The site on this target posed a mixed chemical problem: a binder had to cover a row of strands where aromatic and aliphatic side chains lay among small polar groups and charges of both signs, with loops alongside. The target was a CHRD domain-containing protein from Gluconobacter, possibly a single domain of it, and the binder was a helical minibinder of 94 residues.

Target sequence: MRSGLLLTALAVGFATTALPASAETIHLFGAFKTEHGATSPIKGSASAMLDTTKDTLSYRYEDNGLSGPVTAAHLHGPAEGGQDAGVIAPIQGPYTTHQKGTLHLTADQVKDVQAGKTYINLHTEKYPDGEARAQLTTELTGHKHHGTD

Starting binder sequence: MEYEEALRALESLPDPADRIRAFRRFLRENAGRLGRLLKVVEESYRYWEEARAAGDEEEARDAAEWLAEQALGWLGAEIDRVRREREREARRQR

Predicted starting complex, target first:
């Protein structure tokens, strides 16, 4: 009489969004510290977002306690903290105690930023070679594991 | 687990200003571990308040959005770092 139950495997699997999301954004920060013999009571920090798809570094920084107005600012690399490196890109003025902008980088310069080997520095009339720098890093805590050191 | 709960709570807040206030509270409660990040966030929070007080609504909004994005990115990165460290420790103990 009645036919058997036909099991229909209804795929309830809903179409998930096939592709993601979040671009490859890397967040960096660093506190300004004096450089080149300066003893100024520098305060302030930089924060940045590296977009590895667009090869851009967007940044904001604050500075206070420099010997005078900022006359120039740059992104530098590659260098570890405390070492000097060449200019990657200028930071355009006019300069204020809170600065923001976006820099366009080469692929090699993107790698230097990802490795924590870049810094923003600030020049003044008293310190034309630079008065303060903020090394940009991804480290949130101070725990360090370097297998070769 | 605490960081993952904090991230979900922040993501559930649609207003960037609410995210900033919640993130700042979280960092203050965890200052021993996150104190360097807390310093950056406190500077940015003060700037945001100053922009609001000056009536610069566009800059206040832009500053709030920057800080909220930083908060989500930094918390997510710390969660990933902790997971990777636990995975390395587990392999070493085999």
């Amino acid at each position: 009489m009645r036919s058997g139950l036909l099991l229909t495997a209804l795929a309830v699997g809903f179409a998930t969004t096939a592709l993601p999301a979040s671009a490859e954004t890397i967040h960096l920060f660093g506190a300004f510290k004096t450089e080149h013999g300066a003893t100024s009571p520098i305060k302030g920090s930089a924060s940045a977002m590296l977009d590895t798809t667009k090869d851009t570094l967007s940044y904001r920084y604050e500075d206070n306690g420099l010997s005078g107005p900022v006359t120039a600012a740059h992104l530098h690399g590659p260098a570890e903290g405390g070492q000097d490196a060449g200019v990657i890109a200028p930071i355009q003025g006019p300069y204020t105690t809170h600065q923001k902008g976006t820099l366009h980088l080469t692929a090699d310069q993107v790698k230097d930023v990802q490795a924590g080997k870049t810094y923003i520095n600030l020049h003044t009339e008293k310190y034309p070679d630079g008065e303060a720098r903020a090394q940009l890093t991804t480290e949130l805590t101070g725990h360090k594991h370097h297998g070769t050191d | 687990m605490e960081y993952e709960e904090a991230l979900r709570a922040l993501e559930s807040l649609p207003d960037p200003a609410d995210r900033i206030r919640a993130f700042r509270r979280f960092l203050r409660e965890n200052a021993g571990r996150l104190g360097r990040l807390l310093k950056v966030v406190e500077e940015s929070y003060r700037y945001w308040e100053e922009a609001r007080a000056a009536g610069d609504e566009e800059e206040a909004r832009d500053a709030a959005e920057w800080l909220a994005e930083q908060a989500l990115g930094w918390l997510g990165a710390e969660i990933d770092r902790v997971r990777r460290e636990r995975e390395r420790e587990a392999r070493r103990q085999r």

All structures and binding outcomes here were computational predictions, and none was measured. Each mutant carried one edit to the binder and was compared with the baseline, the best design up to that point.

The first mutant changed D to P at position 62, in helix 3, where the aspartate formed salt bridges with the target's R60 and K100. It underperformed badly in silico. No reliable pose emerged. Proline removed the charge and cannot donate a backbone hydrogen bond, so lost ion pairs and a distorted helix were both plausible causes.

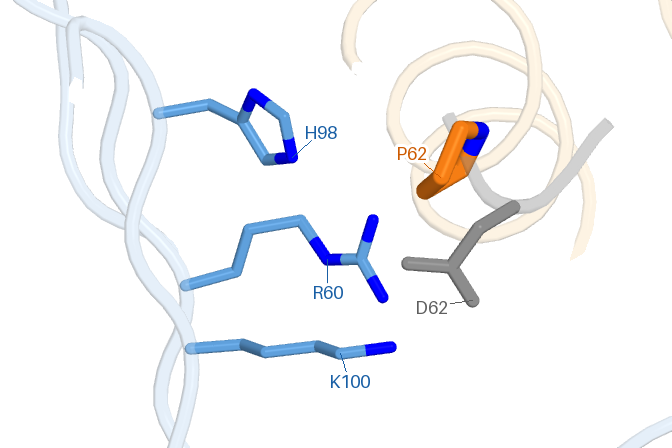
D to P at position 62 beside target R60, H98 and K100, with the old side chain gray, the new one orange and target residues blue. Each close-up shows one of several predicted models, with close polar atoms joined by dashes; the text follows the consensus of the predictions, so the two can differ.

One turn along, W to N at position 66 replaced a tryptophan that hydrogen-bonded to target S47 and lay across A48, M49, S58, Y59 and R60. The modelled interaction got much weaker, and the binder could not be placed with confidence. Asparagine was probably too small and polar to cover that patch.

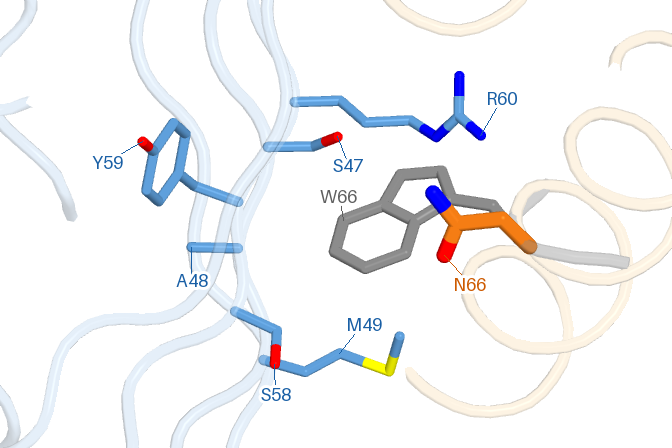
W to N at position 66, overlaid on the baseline pose, with target S47, A48, M49 and S58 to R60.

Next came A to Y at position 63, a helix 3 alanine that only grazed target R60. This mutant outperformed the starting design in silico and became the baseline. The tyrosine packed against target R60 and H98 and hydrogen-bonded to target E62, apparently filling unused space with a ring and a polar tip. The pose shifted too: binder L34, L37 and Q70 gained packing, while binder R36 left target F29, R46 lost its salt bridge and E43 lost a hydrogen bond to the target backbone.

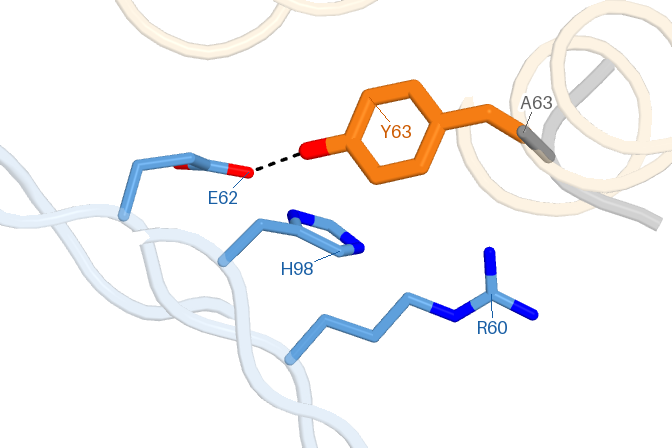
A to Y at position 63, with target R60, E62 and H98.

In helix 2, E to D at position 43 shortened a side chain that now rested only on target G44. The modelled interaction got stronger, and the edit was carried forward. In a shifted pose, the aspartate packed against target G44 and S45 and hydrogen-bonded to S45. Its shorter reach seemed to suit the nearby serine.

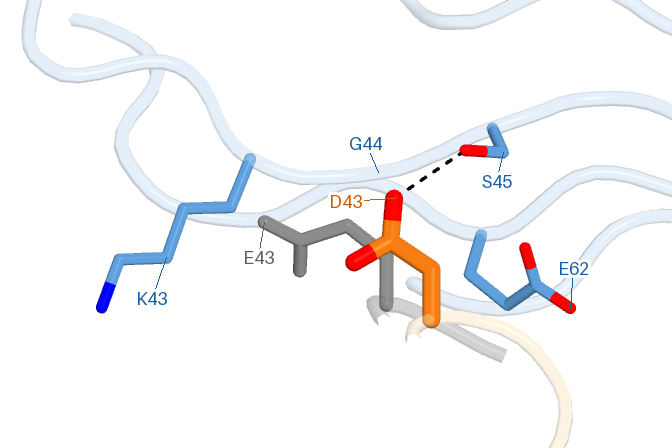
E to D at position 43, with target K43, G44, S45 and E62.

With W to L at position 66, an aliphatic side chain replaced the tryptophan spanning target S47 to M49 and S58 to R60. The edit was expected to hurt severely, and no dependable pose was found. Hydrophobicity alone appeared insufficient, since leucine offers neither a broad flat face nor a hydrogen-bond donor in its side chain.

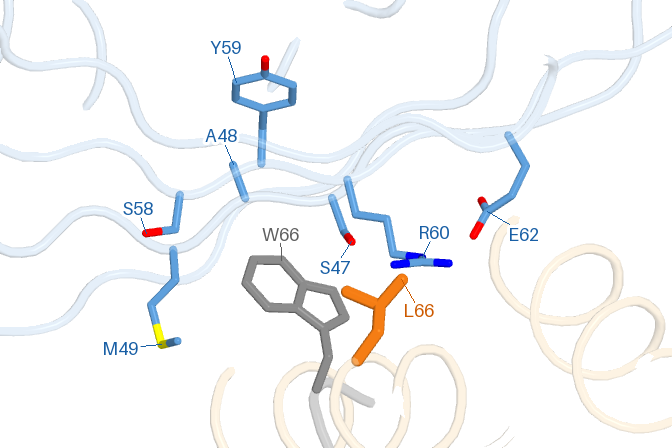
W to L at position 66, with target S47 to M49, S58 to R60 and E62.

The edit D to P at position 80 altered a helix 3 residue without lasting target contact. The mutant underperformed in silico. Proline made no lasting contact either, but the pose moved and binder L34, L37 and E78 all lost their packing on target L140. A disturbed helix may have passed the effect on to the interface.

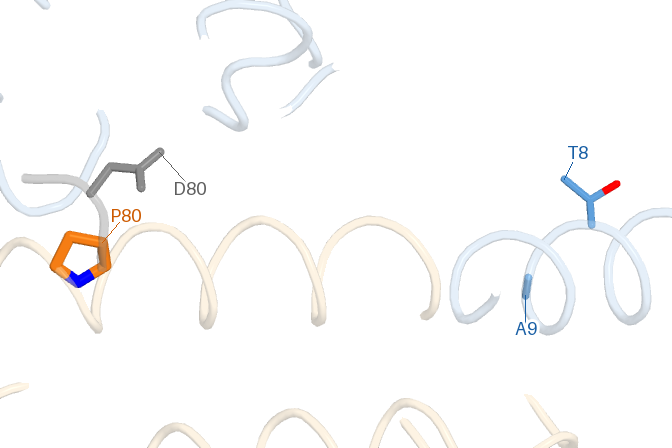
D to P at position 80, with target T8 and A9.

The same unengaged aspartate was then changed by D to Y at position 80. The modelled interaction stayed about level, and the baseline stood. Tyrosine also found no stable partner, suggesting that the trouble with proline lay in the backbone and not in the loss of charge.

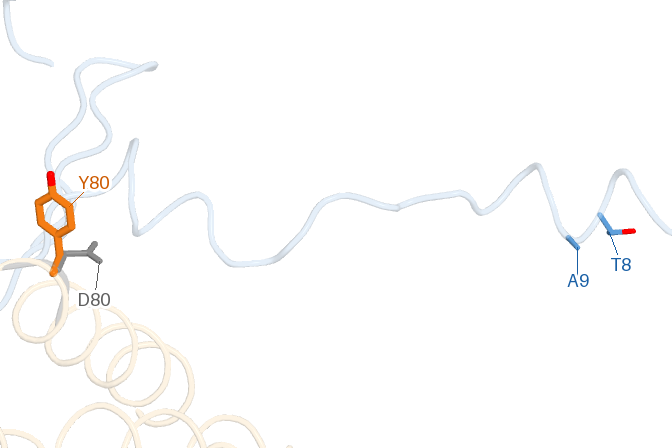
D to Y at position 80, with target T8 and A9.

In V to L at position 40, the residue replaced was a helix 2 valine seated on target F29, G30 and S45. This edit was expected to hurt. Leucine kept F29 and S45 but lost G30; as the pose shifted, binder K39 left target A31, and binder D43 lost its G44 packing and S45 hydrogen bond. The longer side chain probably held the helix away from a close-fitting surface.

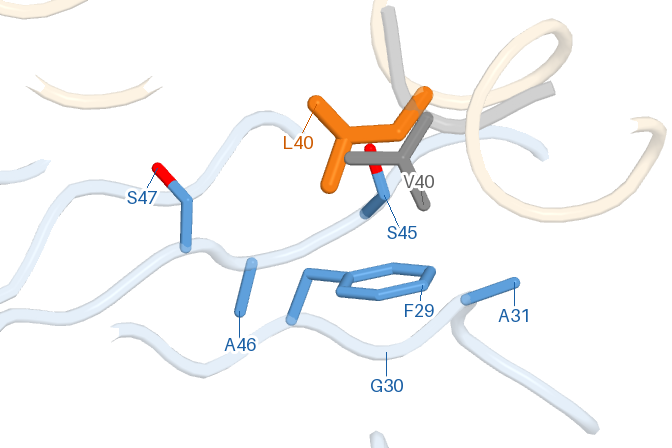
V to L at position 40, with target F29 to A31 and S45 to S47.

In helix 1, E to Q at position 11 neutralized a glutamate that had no consistent target partner. The mutant performed much like the baseline in silico and was not kept. Glutamine was equally unengaged, so this charge seemed to matter little.

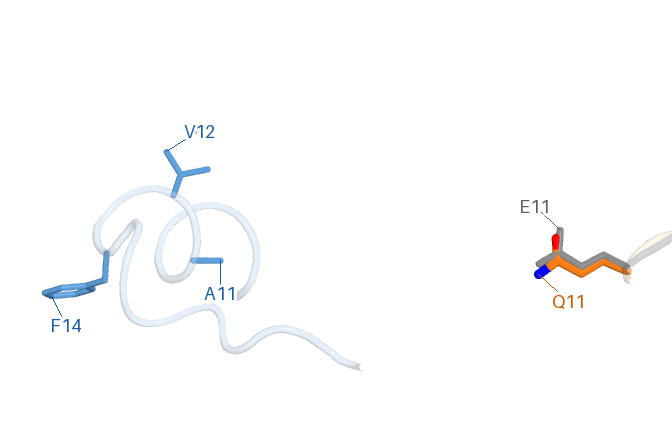
E to Q at position 11, with target A11, V12 and F14.

Another mutant carried L to F at position 37, where the helix 2 leucine touched target F29 and L140. The modelled interaction weakened sharply. Phenylalanine retained only L140, while binder V40 lost target G30 and binder D43 lost both its packing and its hydrogen bond with S45. The rigid ring likely fitted poorly beside F29 and unsettled the neighboring turns.

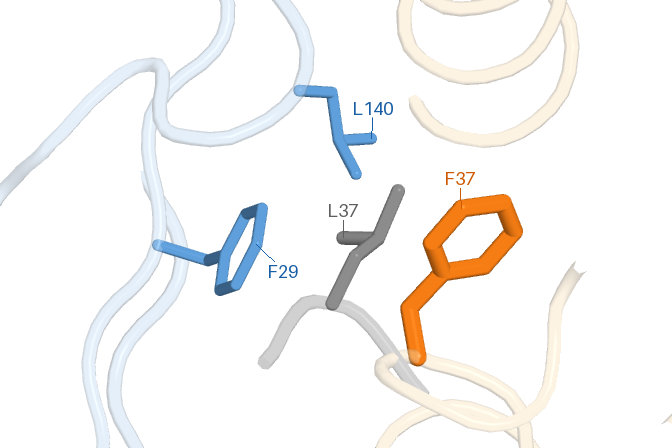
L to F at position 37, with target F29 and L140.

The edit W to Y at position 66 exchanged one aromatic for another at the residue that bonded to target S47 and covered M49 and its neighbors. This mutant fell far below the baseline in silico, with no trustworthy pose. Taken with asparagine and leucine, the result suggested a need for the size and donor geometry of the indole, although the two could not be separated.

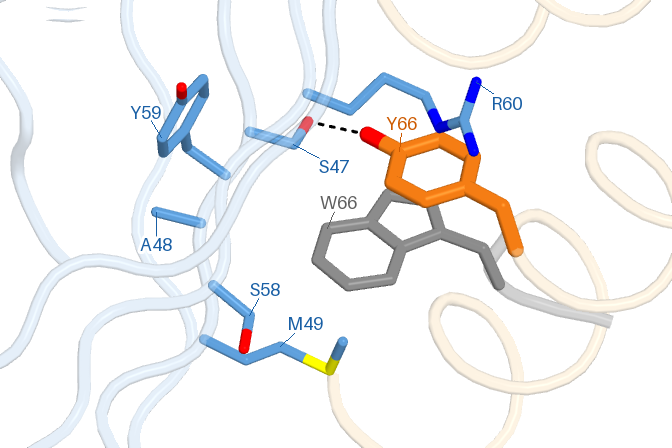
W to Y at position 66, with target S47 to M49 and S58 to R60.

Further along helix 3, Q to M at position 70 replaced a glutamine that hydrogen-bonded to target H27 and the A48 backbone and touched M49. The edit was expected neither to help nor to hurt appreciably, and glutamine stayed. Methionine packed against target H27, S47, A48 and M49, perhaps making up for the lost hydrogen bonds.

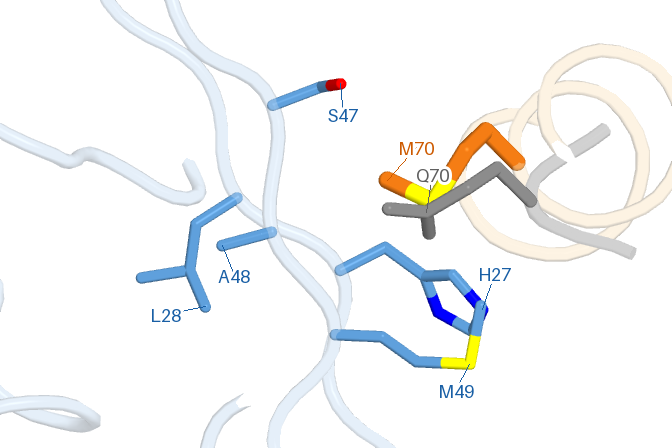
Q to M at position 70, with target H27, L28 and S47 to M49.

With E to G at position 78, helix 3 gave up a side chain that packed against target L140. The mutant outperformed the baseline in silico and replaced it. Glycine hardly reached L140. In the shifted pose, binder Q70 gained a hydrogen bond to target S47, but binder L37 lost L140 and binder D43 came near the like charge of target E62. Removing a carboxylate beside a leucine may have eased the fit, though these mixed changes did not clearly explain the gain.

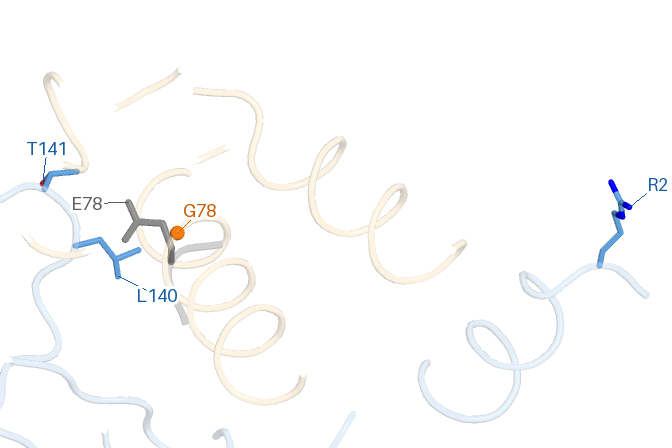
E to G at position 78, with target R2, L140 and T141.

In helix 2, R to S at position 33 trimmed an arginine that just brushed target L140, T141 and G142. The modelled interaction was essentially unchanged, and the edit was not adopted. Serine skimmed the same loop, implying that the long cationic side chain had added little.

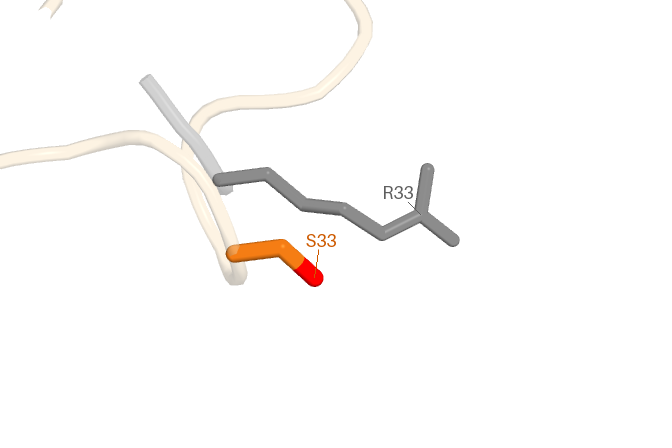
R to S at position 33, with no target residue near enough to draw.

The edit Q to F at position 70 removed a glutamine that by then hydrogen-bonded to target H27, S47 and the A48 backbone and touched M49. It was expected to hurt. The ring packed against target H27, L28, F29, S47 and M49, and the pose moved. Binder R36, L37 and Y47 gained packing, but binder W74 lost target F29 and S47, and binder E59 lost its salt bridge to K100. Since flexible methionine had been tolerated, rigid bulk was a likelier cause than the missing hydrogen bonds alone.

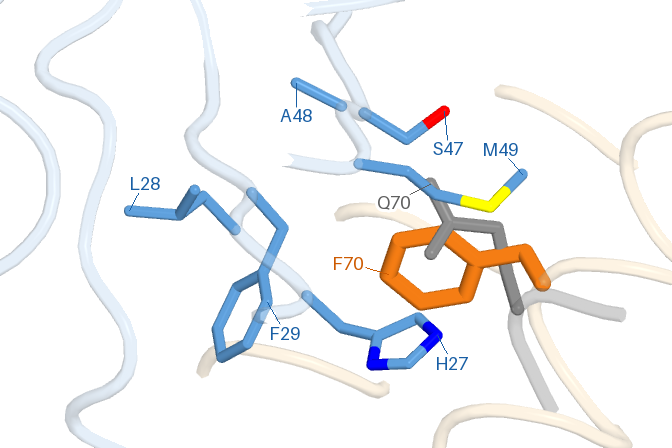
Q to F at position 70, with target H27 to F29 and S47 to M49.

In helix 1, Y to S at position 3 replaced a tyrosine that rested on target L140. The modelled interaction got weaker. Serine made no sustained contact and the pose shifted, consistent with a loss of hydrophobic cover over that leucine.

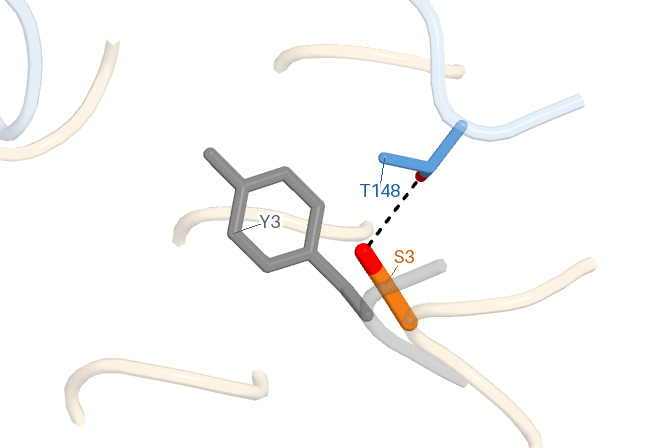
Y to S at position 3, with the baseline binder overlaid on the new pose and target T148 drawn.

The best design combined A to Y at position 63, E to D at position 43 and E to G at position 78. It far outperformed the starting design in silico, with a confidently predicted interface.

Final binder sequence: MEYEEALRALESLPDPADRIRAFRRFLRENAGRLGRLLKVVEDSYRYWEEARAAGDEEEARDYAEWLAEQALGWLGAGIDRVRREREREARRQR

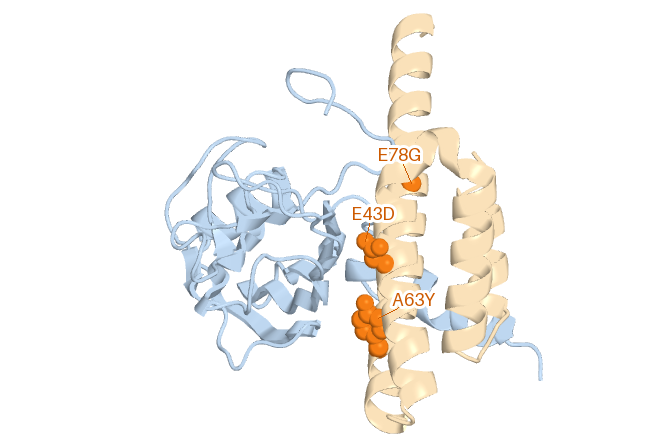
The final complex, with the target pale blue, the binder pale orange and side chains that differ from the start as orange spheres.

Overall, the predictions favored a binder anchored by tryptophan at position 66, covering the target strands around S47, M49 and R60. Beside it, they favored tyrosine at 63 against target R60, E62 and H98, and a flexible glutamine or methionine at 70. Binder E59 and D62 paired with target R60 and K100, and binder W74 covered H27, F29 and L140, though their individual contributions were not isolated. In helix 2, compact residues did best in the models: leucine at 37 and valine at 40 against target F29, and aspartate at 43 against S45. Near target L140, tyrosine was preferred to serine at binder position 3, and glycine to glutamate at 78. The predictions disfavored smaller side chains at 66, bulkier ones at 37 and 40, phenylalanine at 70, and proline in helix 3, even away from the interface.